Fitting a Helical Minibinder to a Thioredoxin Surface

This site on thioredoxin from Oceanispirochaeta poses a mixed chemical problem. Nonpolar side chains lie among charged groups and exposed backbone, so a binder must cover the greasy parts while compensating any polar groups it separates from water. Here an 80-residue minibinder meets that surface with its third and fourth helices.

Target sequence: MTDLKDMQEIQDLMSSDGFHLFYLSRPACGVCTAVKEKVLVLLEDFPHIDSYYVNLDLVPEAAGQFSIFTIPAILLYVNGSEYVREARYLSITDLEHQIRRPYELAFNPS

Starting binder: NEIEELKKELKKLKLDSPTFFKDLKKVFVKLQKKVKSIEELNLVVAEYWVSNDFDEEASEKFQEAFEAIKKKAEKRLAAQ

Co-folded model of the target and the binder:
Amino acid sequence: MTDLKDMQEIQDLMSSDGFHLFYLSRPACGVCTAVKEKVLVLLEDFPHIDSYYVNLDLVPEAAGQFSIFTIPAILLYVNGSEYVREARYLSITDLEHQIRRPYELAFNPS
Amino acid sequence: NEIEELKKELKKLKLDSPTFFKDLKKVFVKLQKKVKSIEELNLVVAEYWVSNDFDEEASEKFQEAFEAIKKKAEKRLAAQ
Repeated sequence: MTDLKDMQEIQDLMSSDGFHLFYLSRPACGVCTAVKEKVLVLLEDFPHIDSYYVNLDLVPEAAGQFSIFTIPAILLYVNGSEYVREARYLSITDLEHQIRRPYELAFNPS
Repeated sequence: NEIEELKKELKKLKLDSPTFFKDLKKVFVKLQKKVKSIEELNLVVAEYWVSNDFDEEASEKFQEAFEAIKKKAEKRLAAQ
């Protein structure tokens, strides 16, 4: 995951072509480290997804922009549109199911 | 200015008060009426959130309160 430290950088990526996954966390969140590692393992199956770590202590504006104050949280943006929004009780299985359909359509079209 | 006074009102709220979310919502209503942009609203509220230690239940209530006033601010600002 690439660390994002600037709200403008986040906004630019949100509107960009491609698959952009934002992982929202705070250092004080004990469970967030373990969940982040599980997400990294999942993303090995999705090499065309670019992933970003957002420390909400450093970029609090992102919490407001996404309207997310329950962490850890994941947002997937695809070609400027929000496709996935999961927070708090992240299920890696549910996340995988939500990611796979748009990903296969984009990279394995029939 | 009016936004700085509302920030001061937020800082005075006591997290352990039984009326905390009632009082928070009152300040949020004032805030969404006075912000000049959604970016200003996002920053004020999020900076308040990061400066406090909300547990999970409180964070859910905080998010619900914010979402309600963000919708109102978006509607008001789009009408300008």

All structures and effects below are computed predictions, with no experimental confirmation. Each trial makes substitutions in the parent sequence, the best binder so far, and is judged against it.

The first trial changes L to K at position 15, E to N at position 39 and N to F at position 42. Relative to the parent sequence, these make the predicted interaction stronger. On helix 3, F42 extends packing from the target's G64 to E61 and Q65, while N39 grazes the target's M7, Q11 and E61. Loop position 15 makes no lasting contact before or after. No single substitution can be credited, and all three are carried forward.

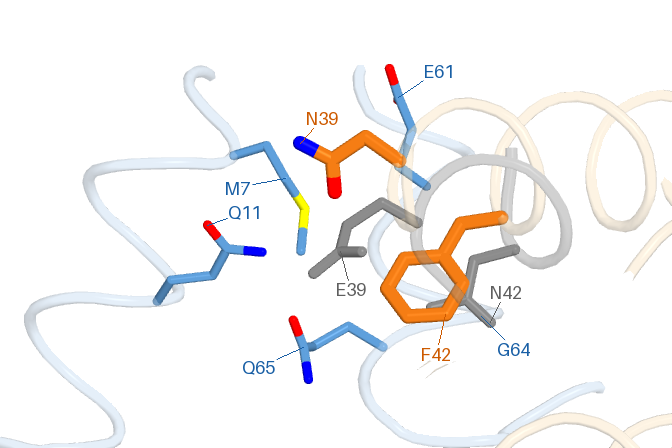
N to F at position 42 and E to N at position 39 near target Q11, E61, G64 and Q65, with old side chains gray, new ones orange and target residues blue. These views use one predicted model apiece and draw its polar contacts as dashes; the description keeps to bonds found in a majority of the models.

The next variant has L to N at position 43 and E to Y at position 56, and its predicted binding is weaker. N43 still rests against the target's E61. On helix 4, Y56 hydrogen bonds to the backbone of target I71, but gives up glutamate's contacts with target R88 and Y89. Removing a negative charge beside arginine may contribute to the loss. Neither substitution is kept.

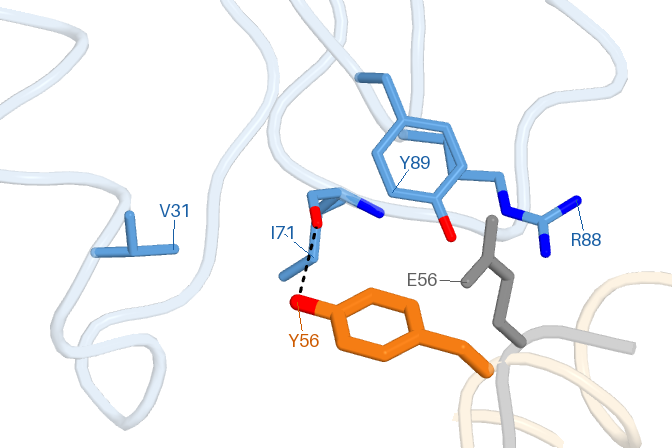
E to Y at position 56, with target I71, R88 and Y89.

Taken on its own, V to I at position 50 appears to favor binding in the prediction. This helix 3 residue keeps its packing against target R26 and now reaches target P60, as does the binder's L43. The longer reach plausibly improves the fit, even though the binder's Q63 loses some contact. I50 joins the parent sequence.

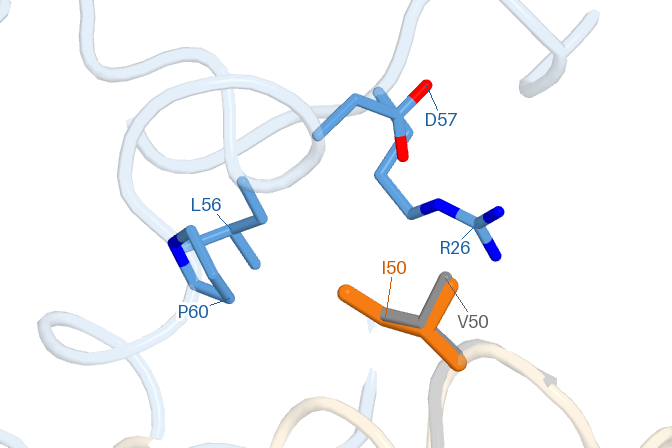
V to I at position 50, with target R26 and P60.

Changing F to Y at position 66 makes the modelled interaction far weaker. On helix 4, tyrosine retains packing against target G64 and F69, adds S67, and hydrogen bonds to the G64 backbone. The binder's L43 leaves target P60, but the contacts do not readily explain so large a drop. F66 stays.

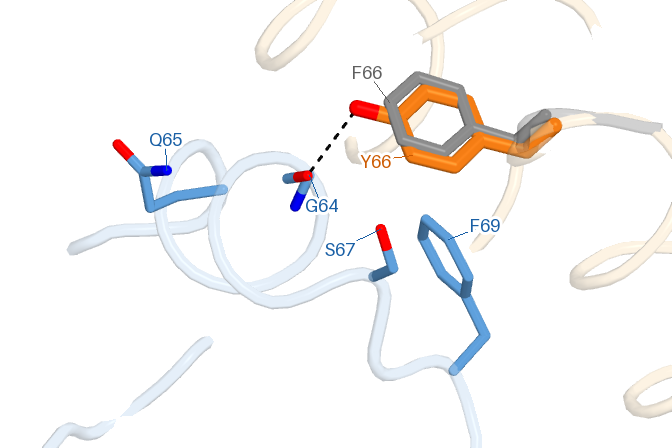
F to Y at position 66, with target G64, S67 and F69.

With A to G at position 46, predicted binding is stronger than that of the parent sequence. Alanine packs against target P60, whereas glycine only brushes it. Meanwhile the binder's I50 gains a backbone hydrogen bond to target R26 and packing against L56. Glycine usually destabilizes a helix, but removing the methyl group may let helix 3 settle more snugly. G46 is adopted.

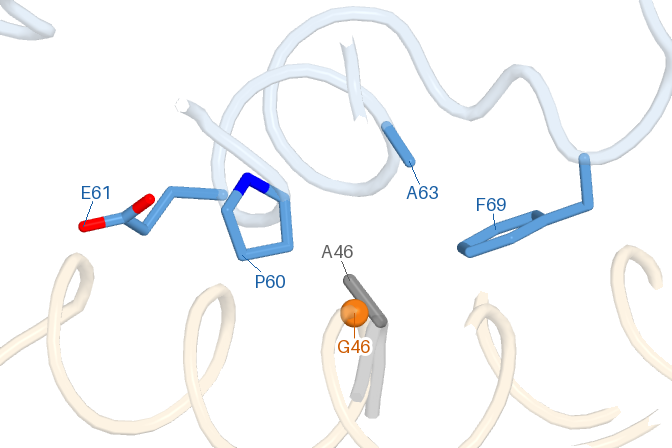
A to G at position 46, with target P60 and A63.

Taken together, F to L at position 42, G to F at position 46 and Q to V at position 63 are predicted to disfavor binding strongly. The binder cannot be placed reliably. A ring at position 46 may collide with the target around P60, and valine cannot reproduce the Q63 side chain's hydrogen bond to the backbone of target S67. The set is discarded.

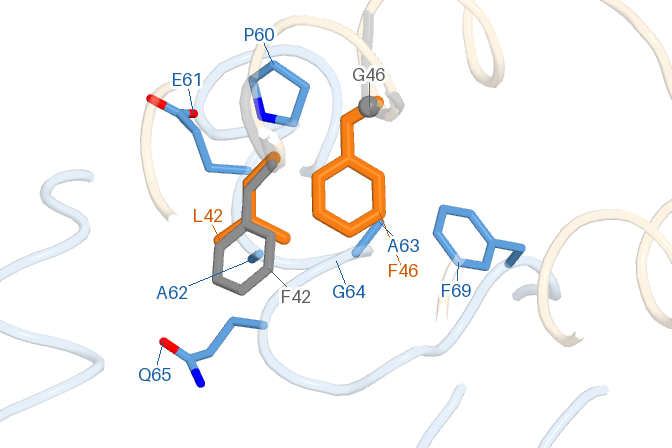
F to L at position 42 and G to F at position 46, overlaid on the parent pose near target P60, E61 and G64.

Changing D to N at position 55, F to L at position 66 and K to Q at position 70 makes the computed interaction far weaker. Loop position 55 has no steady contact either way. L66 keeps target F69 but loses G64. On helix 4, Q70 forfeits lysine's hydrogen bonds to target S67 and the backbone of G64 and Q65. Lysine's positive charge suits the carbonyls exposed at a helix end, so its removal is a plausible cause. The parent sequence stands.

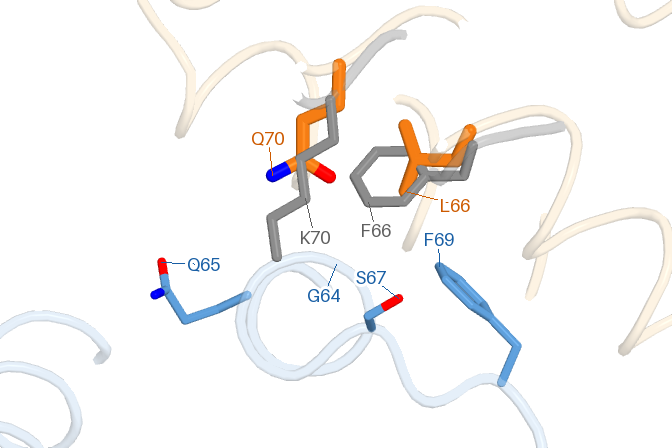
F to L at position 66 and K to Q at position 70, with target G64, Q65, S67 and F69.

For I to N at position 50, predicted binding is on par with the parent sequence. Asparagine keeps the contacts with target R26, adds a hydrogen bond to it, and trades packing on target L56 for a bond to its backbone. These bonds may only repay the cost of taking an amide out of water. I50 remains.

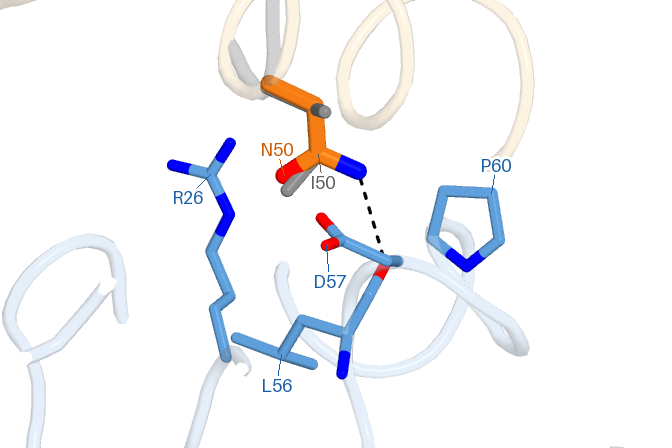
I to N at position 50, with target R26 and L56.

In combination, I to Y at position 50 and F to Y at position 66 appear to disfavor modelled binding sharply. Y50 lies against target R26 and D57, losing the backbone hydrogen bond to R26 and the packing on L56. Y66 again bonds to the backbone of target G64. A ring may fit poorly at position 50, but Y66 has already been costly alone, so the cause is uncertain. Both are dropped.

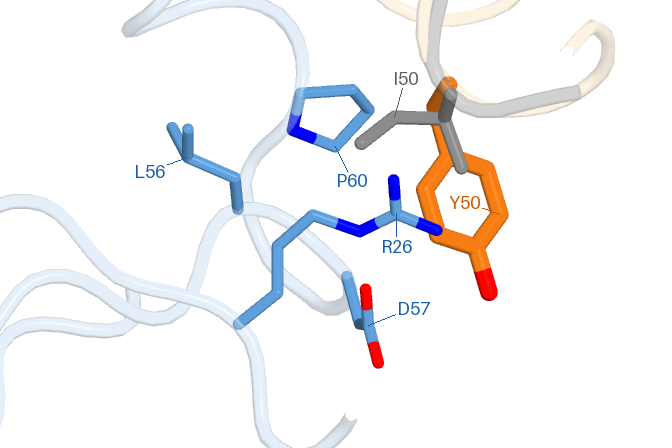
I to Y at position 50, with target R26, L56 and D57.

Changing F to A at position 42 and I to M at position 50 makes the predicted interaction neither stronger nor weaker. Alanine still touches target E61, G64 and Q65, and flexible methionine preserves isoleucine's contacts while adding target D57. The binder's N39 switches its hydrogen bond from target Q11 to Q65. Similar coverage may explain the tie, and the parent sequence is retained.

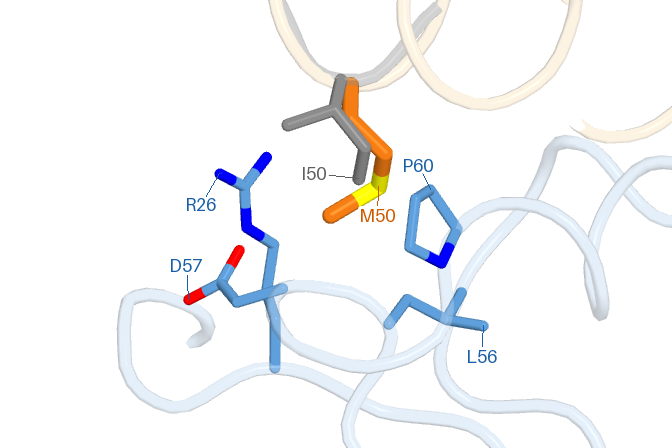
I to M at position 50, with target R26, L56 and D57.

The next variant carries G to M at position 46, E to I at position 47 and K to N at position 70, and its expected binding is far weaker. No dependable bound arrangement emerges. In the parent, positions 46 and 47 face target P60, so crowding there is possible, and asparagine may be too short to replace lysine's hydrogen bonds. None is kept.

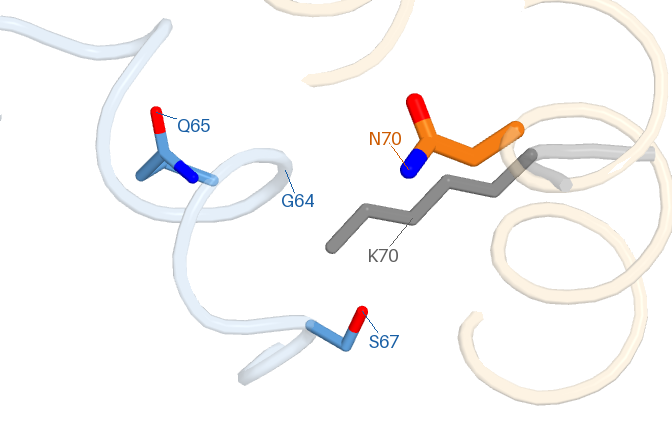
K to N at position 70, overlaid on the parent pose near target G64, Q65 and S67.

On its own, F to W at position 66 appears neutral for predicted binding. Tryptophan keeps the packing on target G64 and F69, reaches S67, and hydrogen bonds to S67 and the G64 backbone. The binder's Q63 and E67 stop packing against target S67, which may cancel the gain. F66 stays.

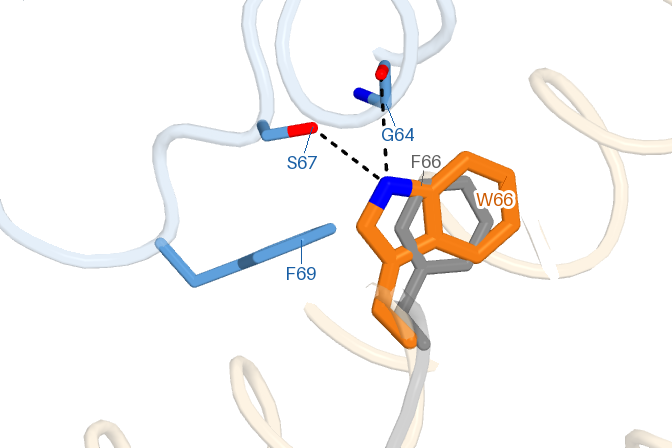
F to W at position 66, with target G64, S67 and F69.

Changing N to T at position 39 and F to Q at position 42 makes the computed interaction far weaker. In the parent, these positions bond to target Q11 and cover E61, G64 and Q65. The variant's placement is too uncertain for contacts to explain the drop, and it is set aside.

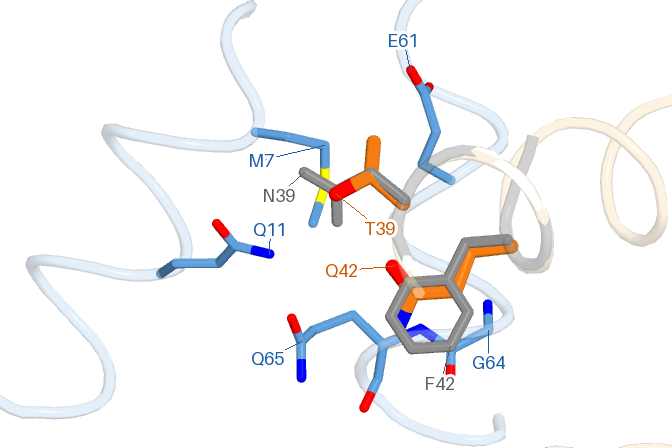
N to T at position 39 and F to Q at position 42, overlaid on the parent pose near target Q11, E61 and Q65.

With F to N at position 42, predicted binding roughly matches the parent sequence. The restored asparagine packs against target E61 and G64 and hydrogen bonds to Q65, while the binder's N39 releases target Q11. Neither the ring nor that Q11 bond seems essential in this background. With no gain, F42 remains.

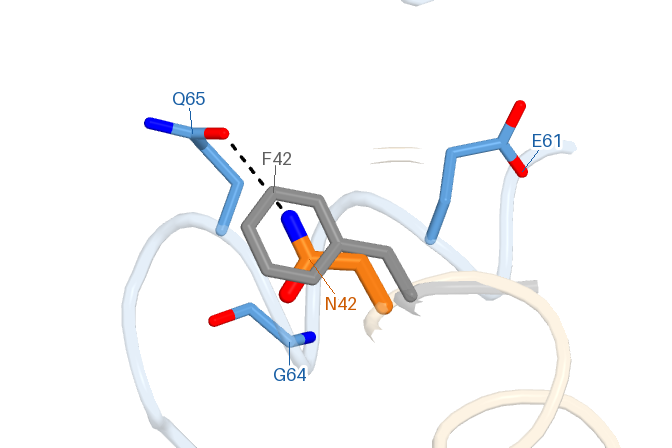
F to N at position 42, with target E61, G64 and Q65.

Together, I to F at position 50, Q to N at position 63 and K to L at position 70 are predicted to disfavor binding heavily. The model finds no trustworthy placement. Phenylalanine may crowd target R26 and L56, asparagine may fall short of the S67 backbone, and leucine's side chain cannot donate hydrogen bonds. These possibilities cannot be separated, and all three substitutions are dropped.

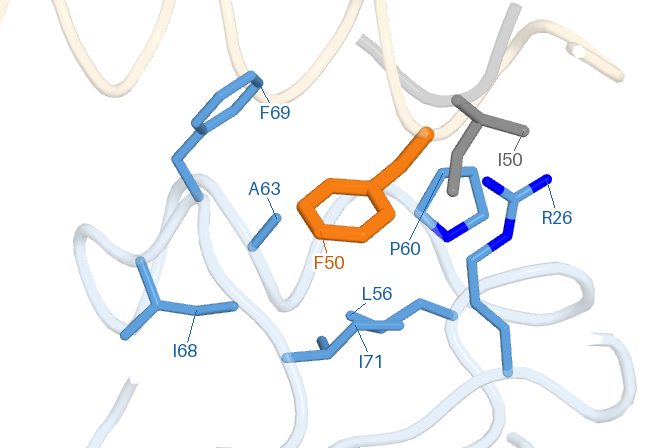
I to F at position 50, with target R26, L56 and P60.

Changing S to A at position 59 and F to Y at position 66 makes the predicted interaction stronger. Position 59, on helix 4, only skims target F69 and T70 before and after. Y66 adds the same G64 backbone bond and S67 packing on the target as in its unfavorable trials, so these contacts do not explain the reversal. Alanine may steady the helix and help accommodate tyrosine, but it is not tested alone. Both enter the parent sequence.

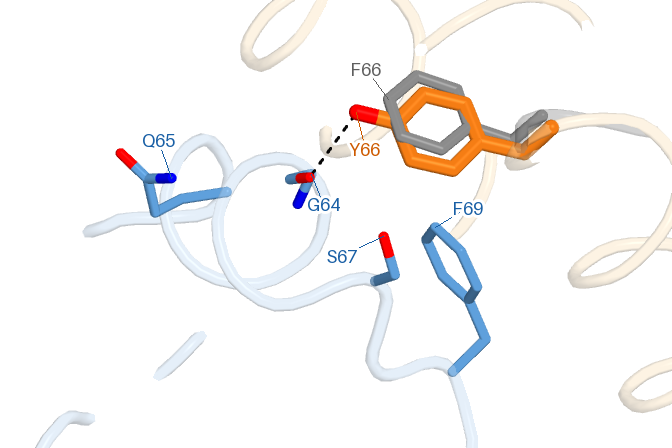
F to Y at position 66, with target G64, S67 and F69.

For F to K at position 62 with Q to L at position 63, modelled binding is far weaker. Both helix 4 positions lose their packing on target F69, and the bond to the target's S67 backbone disappears. The binder shifts, and its W49 leaves target R26 and L56. Placing a charge beside a nonpolar ring while removing a backbone partner probably unseats the interface. Neither is kept.

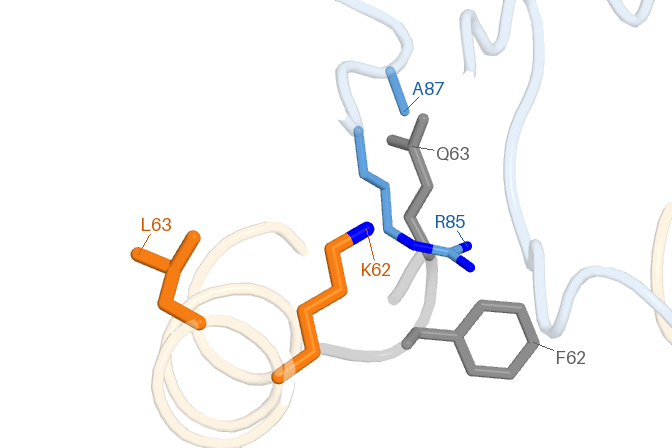
F to K at position 62 and Q to L at position 63, with the parent overlaid on the new pose near target R85 and A87.

As a group, F to Y at position 42, V to I at position 45 and G to R at position 46 appear to disfavor computed binding greatly. No reliable complex results. In the parent, V45 meets target F69 and G46 lies close to target P60 and A63, so added bulk may push helix 3 away. The parent sequence is unchanged.

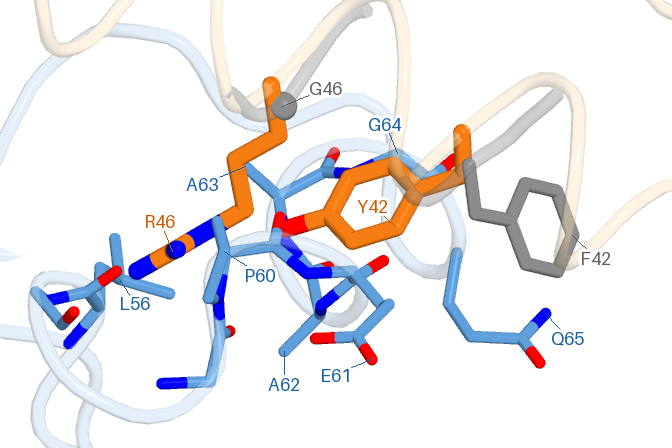
F to Y at position 42 and G to R at position 46, overlaid on the parent pose near target P60, A63 and G64.

The best design overall carries K15, N39, F42, G46, I50, A59 and Y66. It is predicted to bind far better than the start, with a confidently modelled interface.

Final binder: NEIEELKKELKKLKKDSPTFFKDLKKVFVKLQKKVKSINELFLVVGEYWISNDFDEEAAEKFQEAYEAIKKKAEKRLAAQ

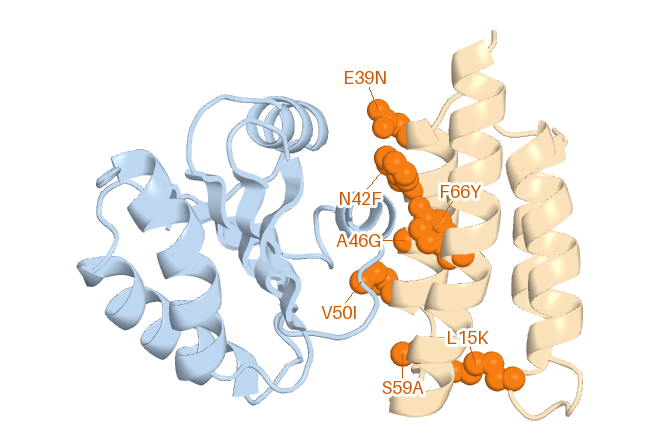
The final complex, with the target pale blue, the binder pale orange and side chains that differ from the start as orange spheres.

The predictions favor a binder that surrounds the target's F69 with nonpolar and aromatic side chains, here V45, W49, F62 and Y66. Around this core they favor hydrogen bond donors, Q63 and K70, that reach the target backbone at G64, Q65 and S67, and they retain acidic E56 and E60 beside target R88. Every variant replacing Q63 or K70 fares far worse, although each carries other substitutions too.

On helix 3, the predictions favor glycine at position 46, facing target P60. Position 50 accepts isoleucine, asparagine or methionine against target R26 and L56, and position 42 need not be aromatic. The combined trials suggest avoiding bulk at position 46, rings at position 50 and charge at position 62. Position 66 accepts phenylalanine or tryptophan, while tyrosine is favored only in the design that also has A59, so those two are best carried together.